# Shaping a nanobody against a bacterial dehydratase

Target, a bacterial dehydratase: MPGPGKTFDELSLGQVFLGGPRHVSRADIATFATVSGDHTALHCDDAYAATTPFRGVVAHGVLNLAVATGLAYDTGAFEGTVLAVRSMDVRFDRPVRPGDELRLRLKVLELDQRPKPDRGRVAFDVQLKNQEGRVVLSGRWSLLIRRQSG

Starting nanobody, numbered sequentially along the chain: QVQLVESGGGSVQAGGSLRLSCAASGSISSFKFMAWFRQAPGKGREGVAVILEDPFSYDAVKGRFTISQDNAKNTLYLQMNSLKPEDTAMYYCAAQEEFSFFFGDDFEAEVAYWGQGTQVTVSS

Backbone model:
């Protein structure tokens, strides 16, 4: 197990974690279609996608969420300290196109110690931005994070 | 409160042109998309053109109608050329603050704000 992430006691309201960059390639989209089984033409059929207002293939919204979770992992903040993901509230704000570069920003919104002595509930504001600084995915993630004494 | 007000409708002979305008009461830069829909008598409302980041016209009007917007004036436009009698309809300005992946010409359910409409009548 790599070095430990942040425990609940090491987090502060407003604290920011930055991940990325990560390119999203045409190959990534094809791989995700295979893994997920989602072969929707907007994501997989160049001729069809060219006839839509998107003017070309775009990444699955859920692929962008998966990329965001990978970028969160790469921050190092959650390694060995996340006990569970309680929930994710996710909005898909803009399309992601092959070749786009994504960056993650996590901000601690809430810290709640109440339920158990060995953990706390942490809510994060989530923003995934493209190379133009535009939000492509946003949301609120609620995690259970280990405390130091546990 | 967002208000959308269409203008520029009227009667025209087949082959003619019209330009529709839609004035917004607030900043249009907050919308994820704006669009024009139309409704002919006895038919459902259908999408005519939409602008996400780039303009797009649906098959029935492709090559003839062009959507555009002027963010400084908070105004959406529809340039309608080579008009045909089948283009006769009430034309509606539409906008949404939330992103959608679903833009078939029947994407009415994705719209949050509607104008009152402007009538276009094309005589043969």
């Amino acid at each position: 197990m790599p070095g430990p992430g942040k425990t609940f006691d090491e987090l502060s309201l407003g604290q920011v974690f930055l991940g990325g960059p990560r390119h999203v390639s045409r190959a990534d989209i094809a791989t995700f279609a295979t893994v997920s089984g989602d072969h929707t033409a907007l994501h997989c059929d160049d001729a069809y996608a060219a006839t839509t207002p998107f003017r070309g293939v775009v990444a699955h919204g859920v692929l962008n969420l998966a990329v965001a979770t990978g970028l969160a992992y790469d921050t190092g903040a959650f390694e060995g300290t996340v006990l569970a993901v309680r929930s994710m509230d996710v909005r898909f704000d803009r399309p992601v196109r092959p070749g786009d570069e994504l960056r993650l920003r996590l901000k601690v919104l809430e810290l709640d110690q109440r339920p158990k002595p060995d953990r706390g509930r942490v809510a994060f504001d989530v923003q995934l931005k493209n190379q133009e600084g535009r939000v492509v995915l946003s949301g609120r993630w609620s995690l259970l994070i280990r405390r130091q004494s546990g | 409160q967002v208000q959308l007000v269409e203008s520029g409708g009227g009667s025209v002979q087949a082959g003619g042109s019209l330009r529709l305008s839609c004035a917004a009461s607030g900043s249009i830069s907050s919308f994820k998309f704006m669009a024009w829909f139309r409704q002919a008598p006895g038919k459902g409302r259908e999408g005519v053109a939409v602008i996400l980041e780039d303009p797009f016209s649906y098959d029935a009007v492709k090559g003839r109608f062009t959507i555009s917007q002027d963010n400084a004036k908070n105004t959406l436009y529809l340039q309608m050329n080579s008009l045909k009698p089948e283009d006769t309809a009430m034309y509606y300005c539409a906008a949404q603050e939330e992103f959608s992946f679903f833009f078939g010409d029947d994407f009415e359910a994705e719209v949050a704000y509607w104008g009152q409409g402007t009538q276009v009548t094309v005589s043969s």

Every structure and binding outcome here is predicted, and none comes from an experiment.

## CDR2 and CDR3 around the target's P53 and L42

Q: The binder's F56, in CDR2, rests against the target's T51, T52 and P53. What does F56L do to the interaction?

A: It is predicted to loosen it greatly, leaving no reliable pose. Leucine is also hydrophobic, so the ring's broad, flat face probably matters. F56 stays.

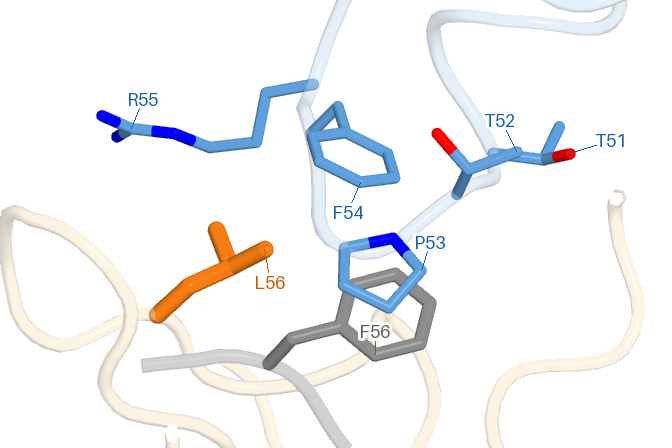
F56L beside the target's T51, T52 and P53, with the old side chain gray, the new one orange and target residues blue. Dashes in these pictures mark polar contacts in a single prediction; a bond that most other predictions lack is treated as absent in the text.

Q: The next round combines F33W in CDR1, D54E in CDR2 and F101Y in CDR3. F33 has no steady target contact, D54 grazes the target's R55, and F101 lies on its L42 and V58. Is this variant predicted to be affinity-enhancing, affinity-reducing or neutral?

A: Affinity-enhancing, by prediction, and all three mutations carry forward. W33 and E54 behave like their predecessors, while Y101 also reaches the target's G61. That fuller packing may help, but no mutation can be credited alone.

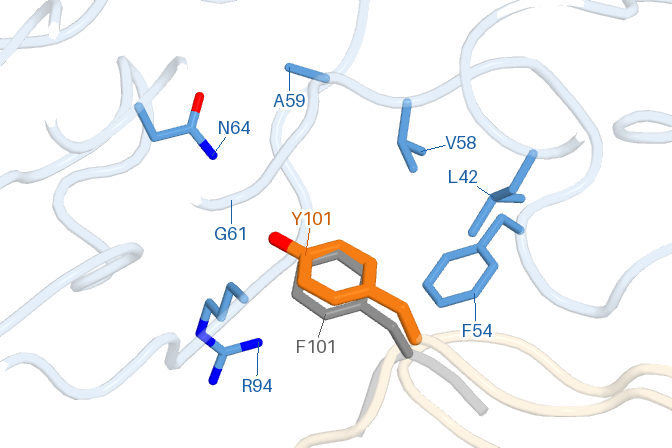
F101Y near the target's L42, V58 and G61.

Q: K32 in CDR1 brushes the target's D93, E54 grazes its R55, and Y101 covers its L42, V58 and G61. Would K32R, E54V and Y101L together be expected to raise or lower binding?

A: They are predicted to lower it sharply. No convincing complex emerges, and the mutations are dropped. Losing the tyrosine ring is a plausible cause, though either other mutation could contribute.

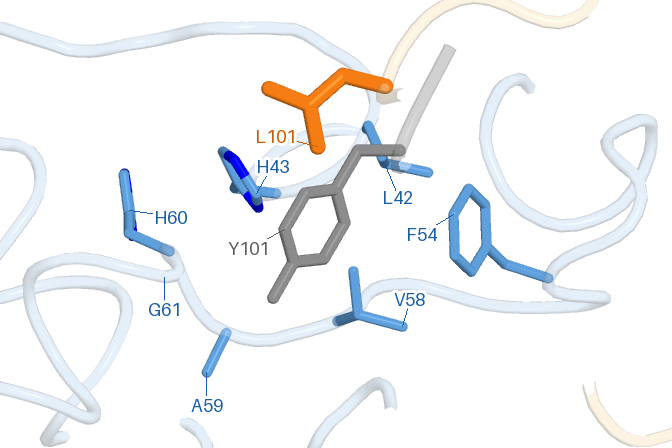
Y101L near the target's L42, V58 and G61.

Q: In CDR3, E98 just reaches the target's R91, Y101 contacts its L42, V58 and G61, and F103 leans on its P53 and F54. How should E98P with Y101R and F103I rank against the best design so far?

A: Far below it in predicted binding, with no trustworthy pose. The variant removes two rings, puts a charge on a hydrophobic patch and restricts the backbone; any of these might be responsible.

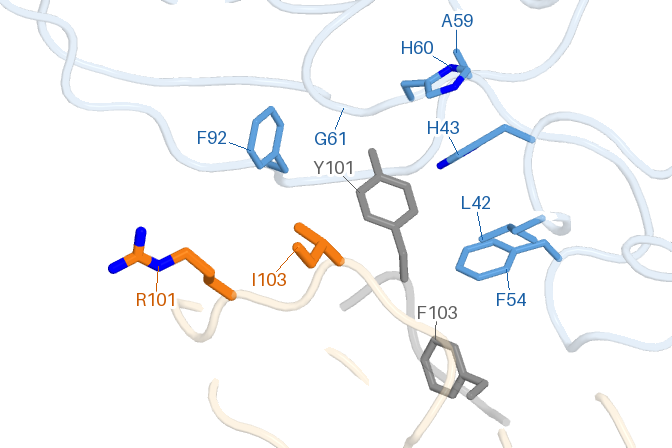
Y101R and F103I, laid onto the earlier design's pose, near the target's L42, H43 and F54.

Q: S57T alters a CDR2 residue without steady contacts, while Y101S and F103P replace the same two rings, on the target's L42 and P53 patches respectively. Would this combination be expected to mature affinity?

A: No, predicted affinity erodes severely and the placement becomes uncertain. Serine and proline probably cannot cover the same surface, though the individual effects are entangled.

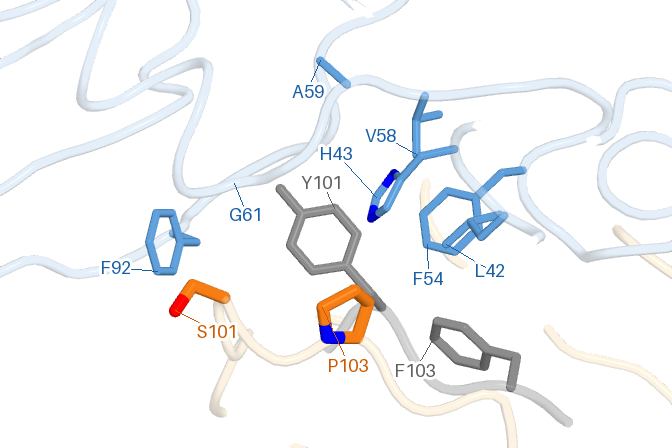
Y101S and F103P, laid onto the earlier design's pose, near the target's L42, F54 and V58.

## Along the CDR3 loop

Q: The binder's F99 nestles among the target's F54, F92, D93, R94 and P95. What does F99L do to the interaction?

A: It loosens it drastically in the prediction, which no longer settles on a pose. F99 looks like an anchor whose aromatic surroundings need more than leucine's hydrophobicity, so it stays.

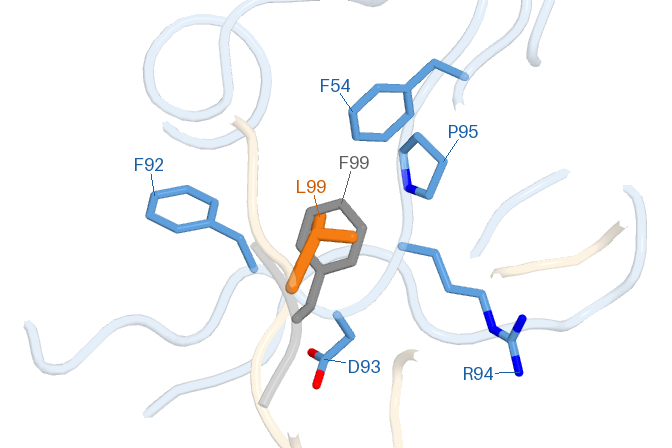
F99L among the target's F54, F92, D93, R94 and P95.

Q: Y101S now comes alone, removing the ring from the target's L42, V58 and G61. How would you classify it?

A: As affinity-reducing in the model, so Y101 stays. Serine only skims the target's L42 and F54, apparently too short to fill the site. A pose survives, suggesting that S57T or F103P added to the earlier combination's larger loss.

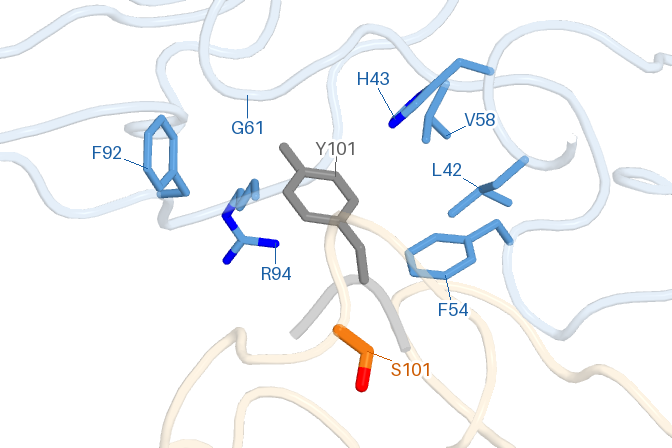
Y101S near the target's L42, F54, V58 and G61.

Q: The binder's D105 makes no lasting contact with the target. Would D105G be expected to raise or lower binding?

A: Raise it, according to the prediction, and this becomes the best design so far. G105 makes no steady contact either, but the binder's E54 and F56 now pack against the target's R55, and its Y58 against P53. Meanwhile, the binder's F103 leaves the target's P53 and F54. Glycine's flexibility, or the removal of a charge, may let the loops settle differently.

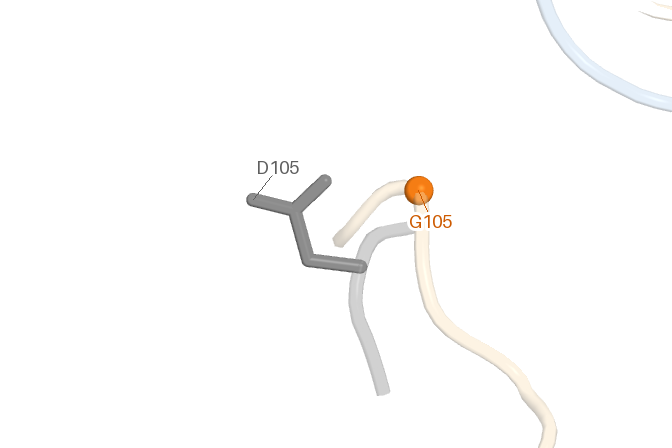
D105G, with the old binder laid onto the new pose and no target residue close enough to draw.

Q: F56 covers the target's T51, T52, P53 and R55; F99 sits between its F54 and the stretch from F92 to P95; and F107 in CDR3 touches its P53. Where should F56D with F99Q and F107Q rank?

A: Far below the best design so far, with no dependable predicted complex. Polar groups are probably poor substitutes for these packed rings, consistent with the sensitivity already seen at binder positions 56 and 99.

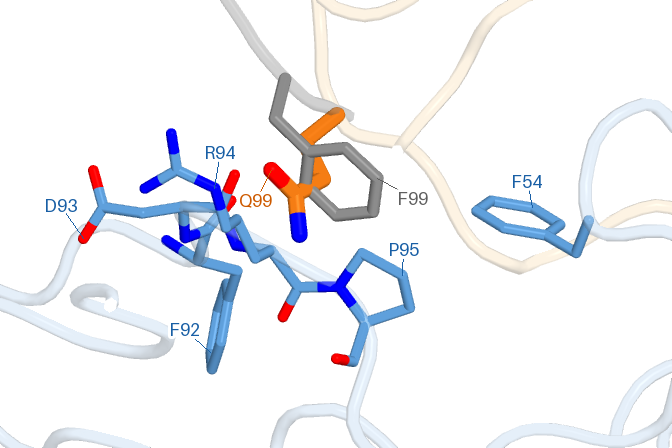
F99Q among the target's F54, F92, D93, R94 and P95.

Q: The binder's G104 lightly touches the target's Y48. Would G104T be predicted to mature affinity?

A: No, predicted affinity stays flat, and G104 is retained. Threonine packs against the target's T40 and makes a backbone hydrogen bond with its Y48, but the pose shifts. The binder's K32 gains a salt bridge to the target's D93, while its E54 stops packing against R55 and its Y101 leaves H43. Gains and losses seem to cancel.

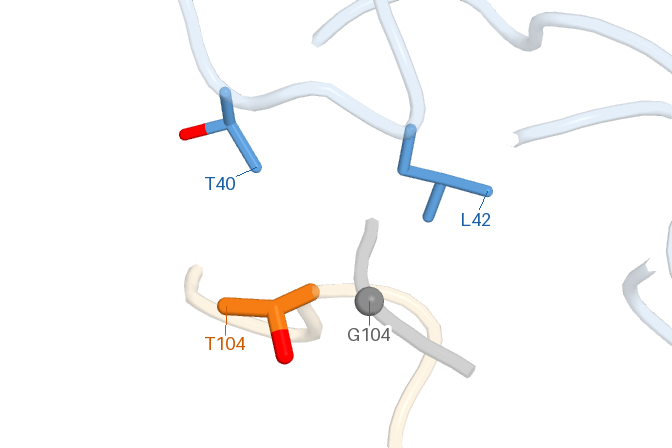
G104T near the target's T40 and L42, with the old binder laid onto the new pose.

## The target's P53 and F54 loop and the flanking patches

Q: The binder's Y58, in CDR2, lies against the target's P53. What does Y58R do to the interaction?

A: It is expected to loosen it badly, and no clear pose remains. Aromatic rings stack well on proline, whereas a flexible, positive arginine may fit poorly, especially with the target's R55 nearby. Y58 stays.

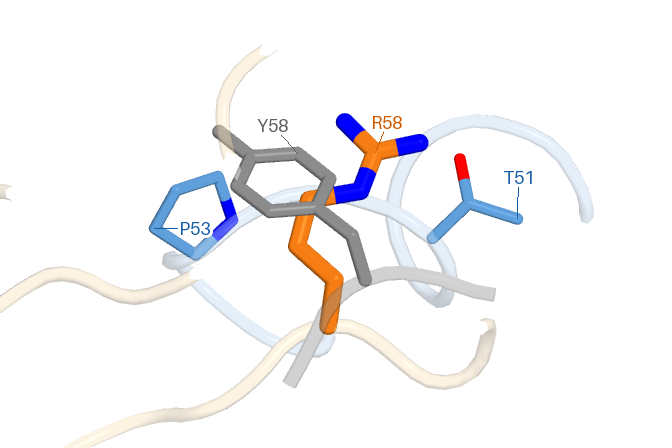
Y58R beside the target's T51 and P53.

Q: The binder's F103 now rests on the target's T40, L42 and H43, with a backbone hydrogen bond to its Y48. Is F103V enhancing, reducing or neutral?

A: Neutral for predicted affinity, and it is not adopted. Valine keeps the T40 and L42 contacts while losing H43 and the hydrogen bond. In this pose, a smaller hydrophobic group seems sufficient.

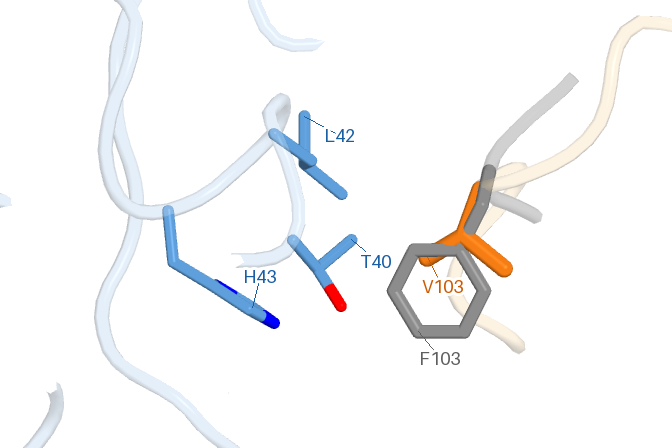
F103V beside the target's T40, L42 and H43.

Q: L52 in CDR2 touches the target's F54, Y58 rests on its P53, and G104 grazes its Y48. Would L52I, Y58N and G104F together be expected to raise or lower binding?

A: They are predicted to lower it steeply, and the binder finds no credible placement. Losing the Y58 ring again is one suspect, but altered branching at 52 or added bulk at 104 could also matter.

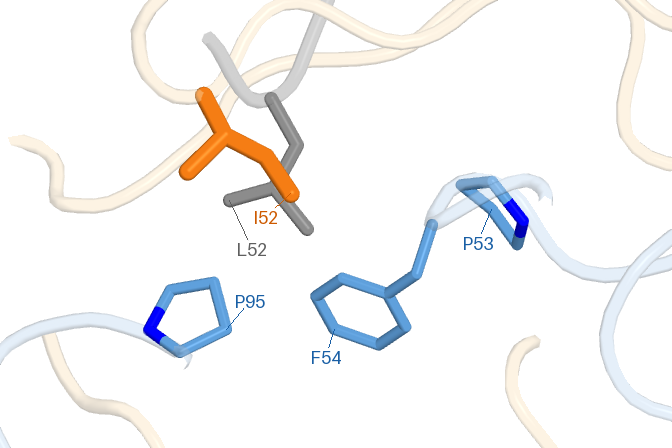
L52I near the target's P53, F54 and P95.

Q: F99P replaces the ring held by the target's F54 and residues F92 to P95. How should it rank?

A: Below the best design so far in predicted binding. Proline merely brushes the target's R91 and F92, and the pose shifts. The binder's E53 gains a salt bridge to the target's R134, and its Y101 trades the target's H43 and V58 for D93 and a backbone hydrogen bond with F92. This rearrangement may soften the loss compared with F99L, but F99 stays.

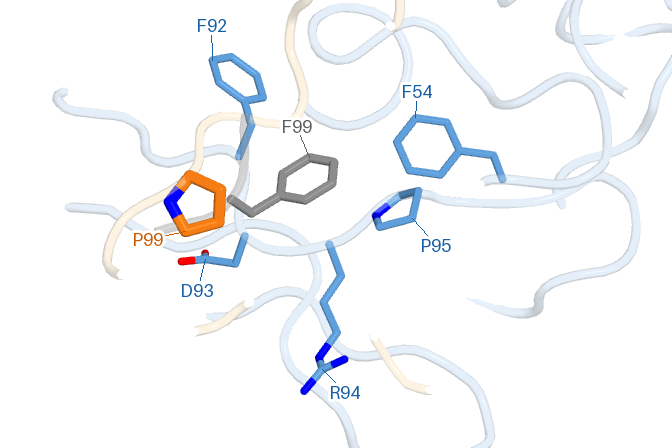
F99P near the target's F54, F92, D93, R94 and P95.

Q: L52V shortens the binder side chain that meets the target's F54. Would it be expected to mature affinity?

A: No, computed affinity erodes, so L52 stays. Valine only grazes the target's P53 and F54. The binder's F103 returns to them, while its E54 and F56 lose their packing on R55 and its Y58 leaves P53. Leucine's reach probably helps seat CDR2.

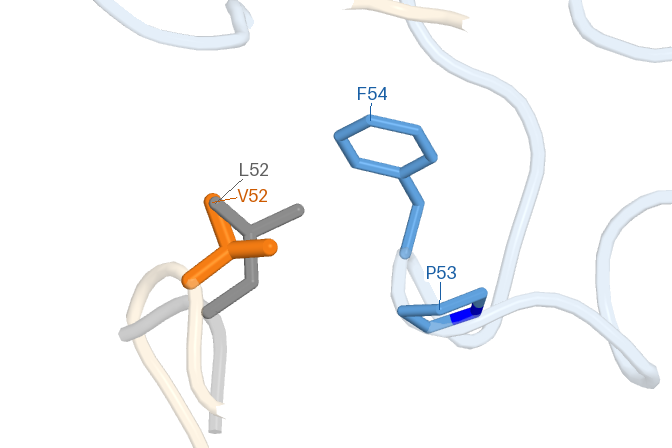
L52V beside the target's P53 and F54.

Q: The binder's F102, in CDR3, presses on the target's P53 and F54. What does F102I do to the interaction?

A: It is predicted to tighten it, giving a new best design so far. Isoleucine makes only glancing contact with the target's L42 and F54. The binder's F107 gains packing on that F54, while its Y101 loses it. The smaller residue may relieve crowding, though the contacts alone do not explain the gain.

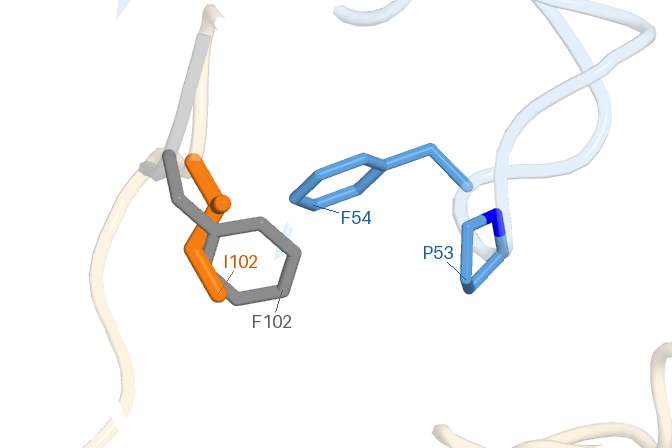
F102I beside the target's P53 and F54.

Q: The binder's K32 sits close to the target's R94, another positive charge. How would you classify K32H?

A: As affinity-reducing, according to the prediction, so K32 stays. Histidine packs against R94 and should ease the repulsion, so these contacts leave the loss unexplained.

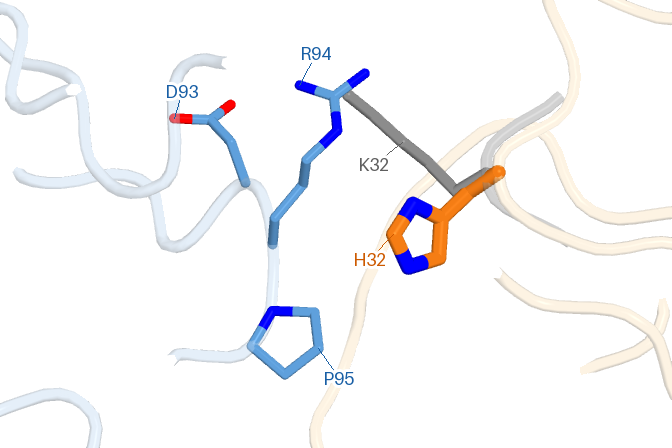
K32H near the target's D93, R94 and P95.

## The whole interface

The best design overall carries F33W, D54E, F101Y, F102I and D105G. It has a confident modelled interface and is predicted to bind far better than the starting nanobody.

Final sequence: QVQLVESGGGSVQAGGSLRLSCAASGSISSFKWMAWFRQAPGKGREGVAVILEEPFSYDAVKGRFTISQDNAKNTLYLQMNSLKPEDTAMYYCAAQEEFSYIFGGDFEAEVAYWGQGTQVTVSS

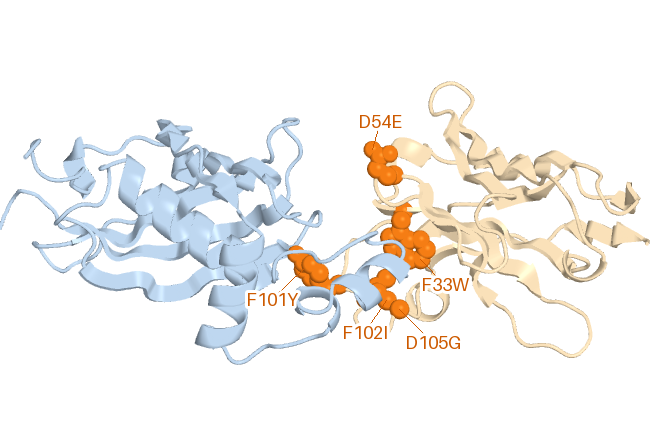
The final complex, with the target pale blue, the binder pale orange and side chains that differ from the start shown as orange spheres.

The predictions favor aromatic rings at four binder positions. F99 sits between the target's F54 and residues F92 to P95, and Y101 covers its H43, V58, G61 and F92. F56 spans the target's T51 to P53 and R55, while Y58 rests on its P53. Leucine at binder position 52 is preferred to valine against the target's F54, and the binder's V50 and F107 add packing on that same loop.

Acidic side chains complement the target's arginines in the final model: the binder's E53 pairs with R94 and R97, and its E54 with R55, which also makes a backbone hydrogen bond with the binder's P55.

Elsewhere in the binder, the predictions favor isoleucine over phenylalanine at 102 and glycine over aspartate at 105, and they tolerate valine at 103 and threonine at 104. They argue against replacing the four key rings with smaller or charged side chains, and against exchanging K32 for histidine merely to remove a like charge.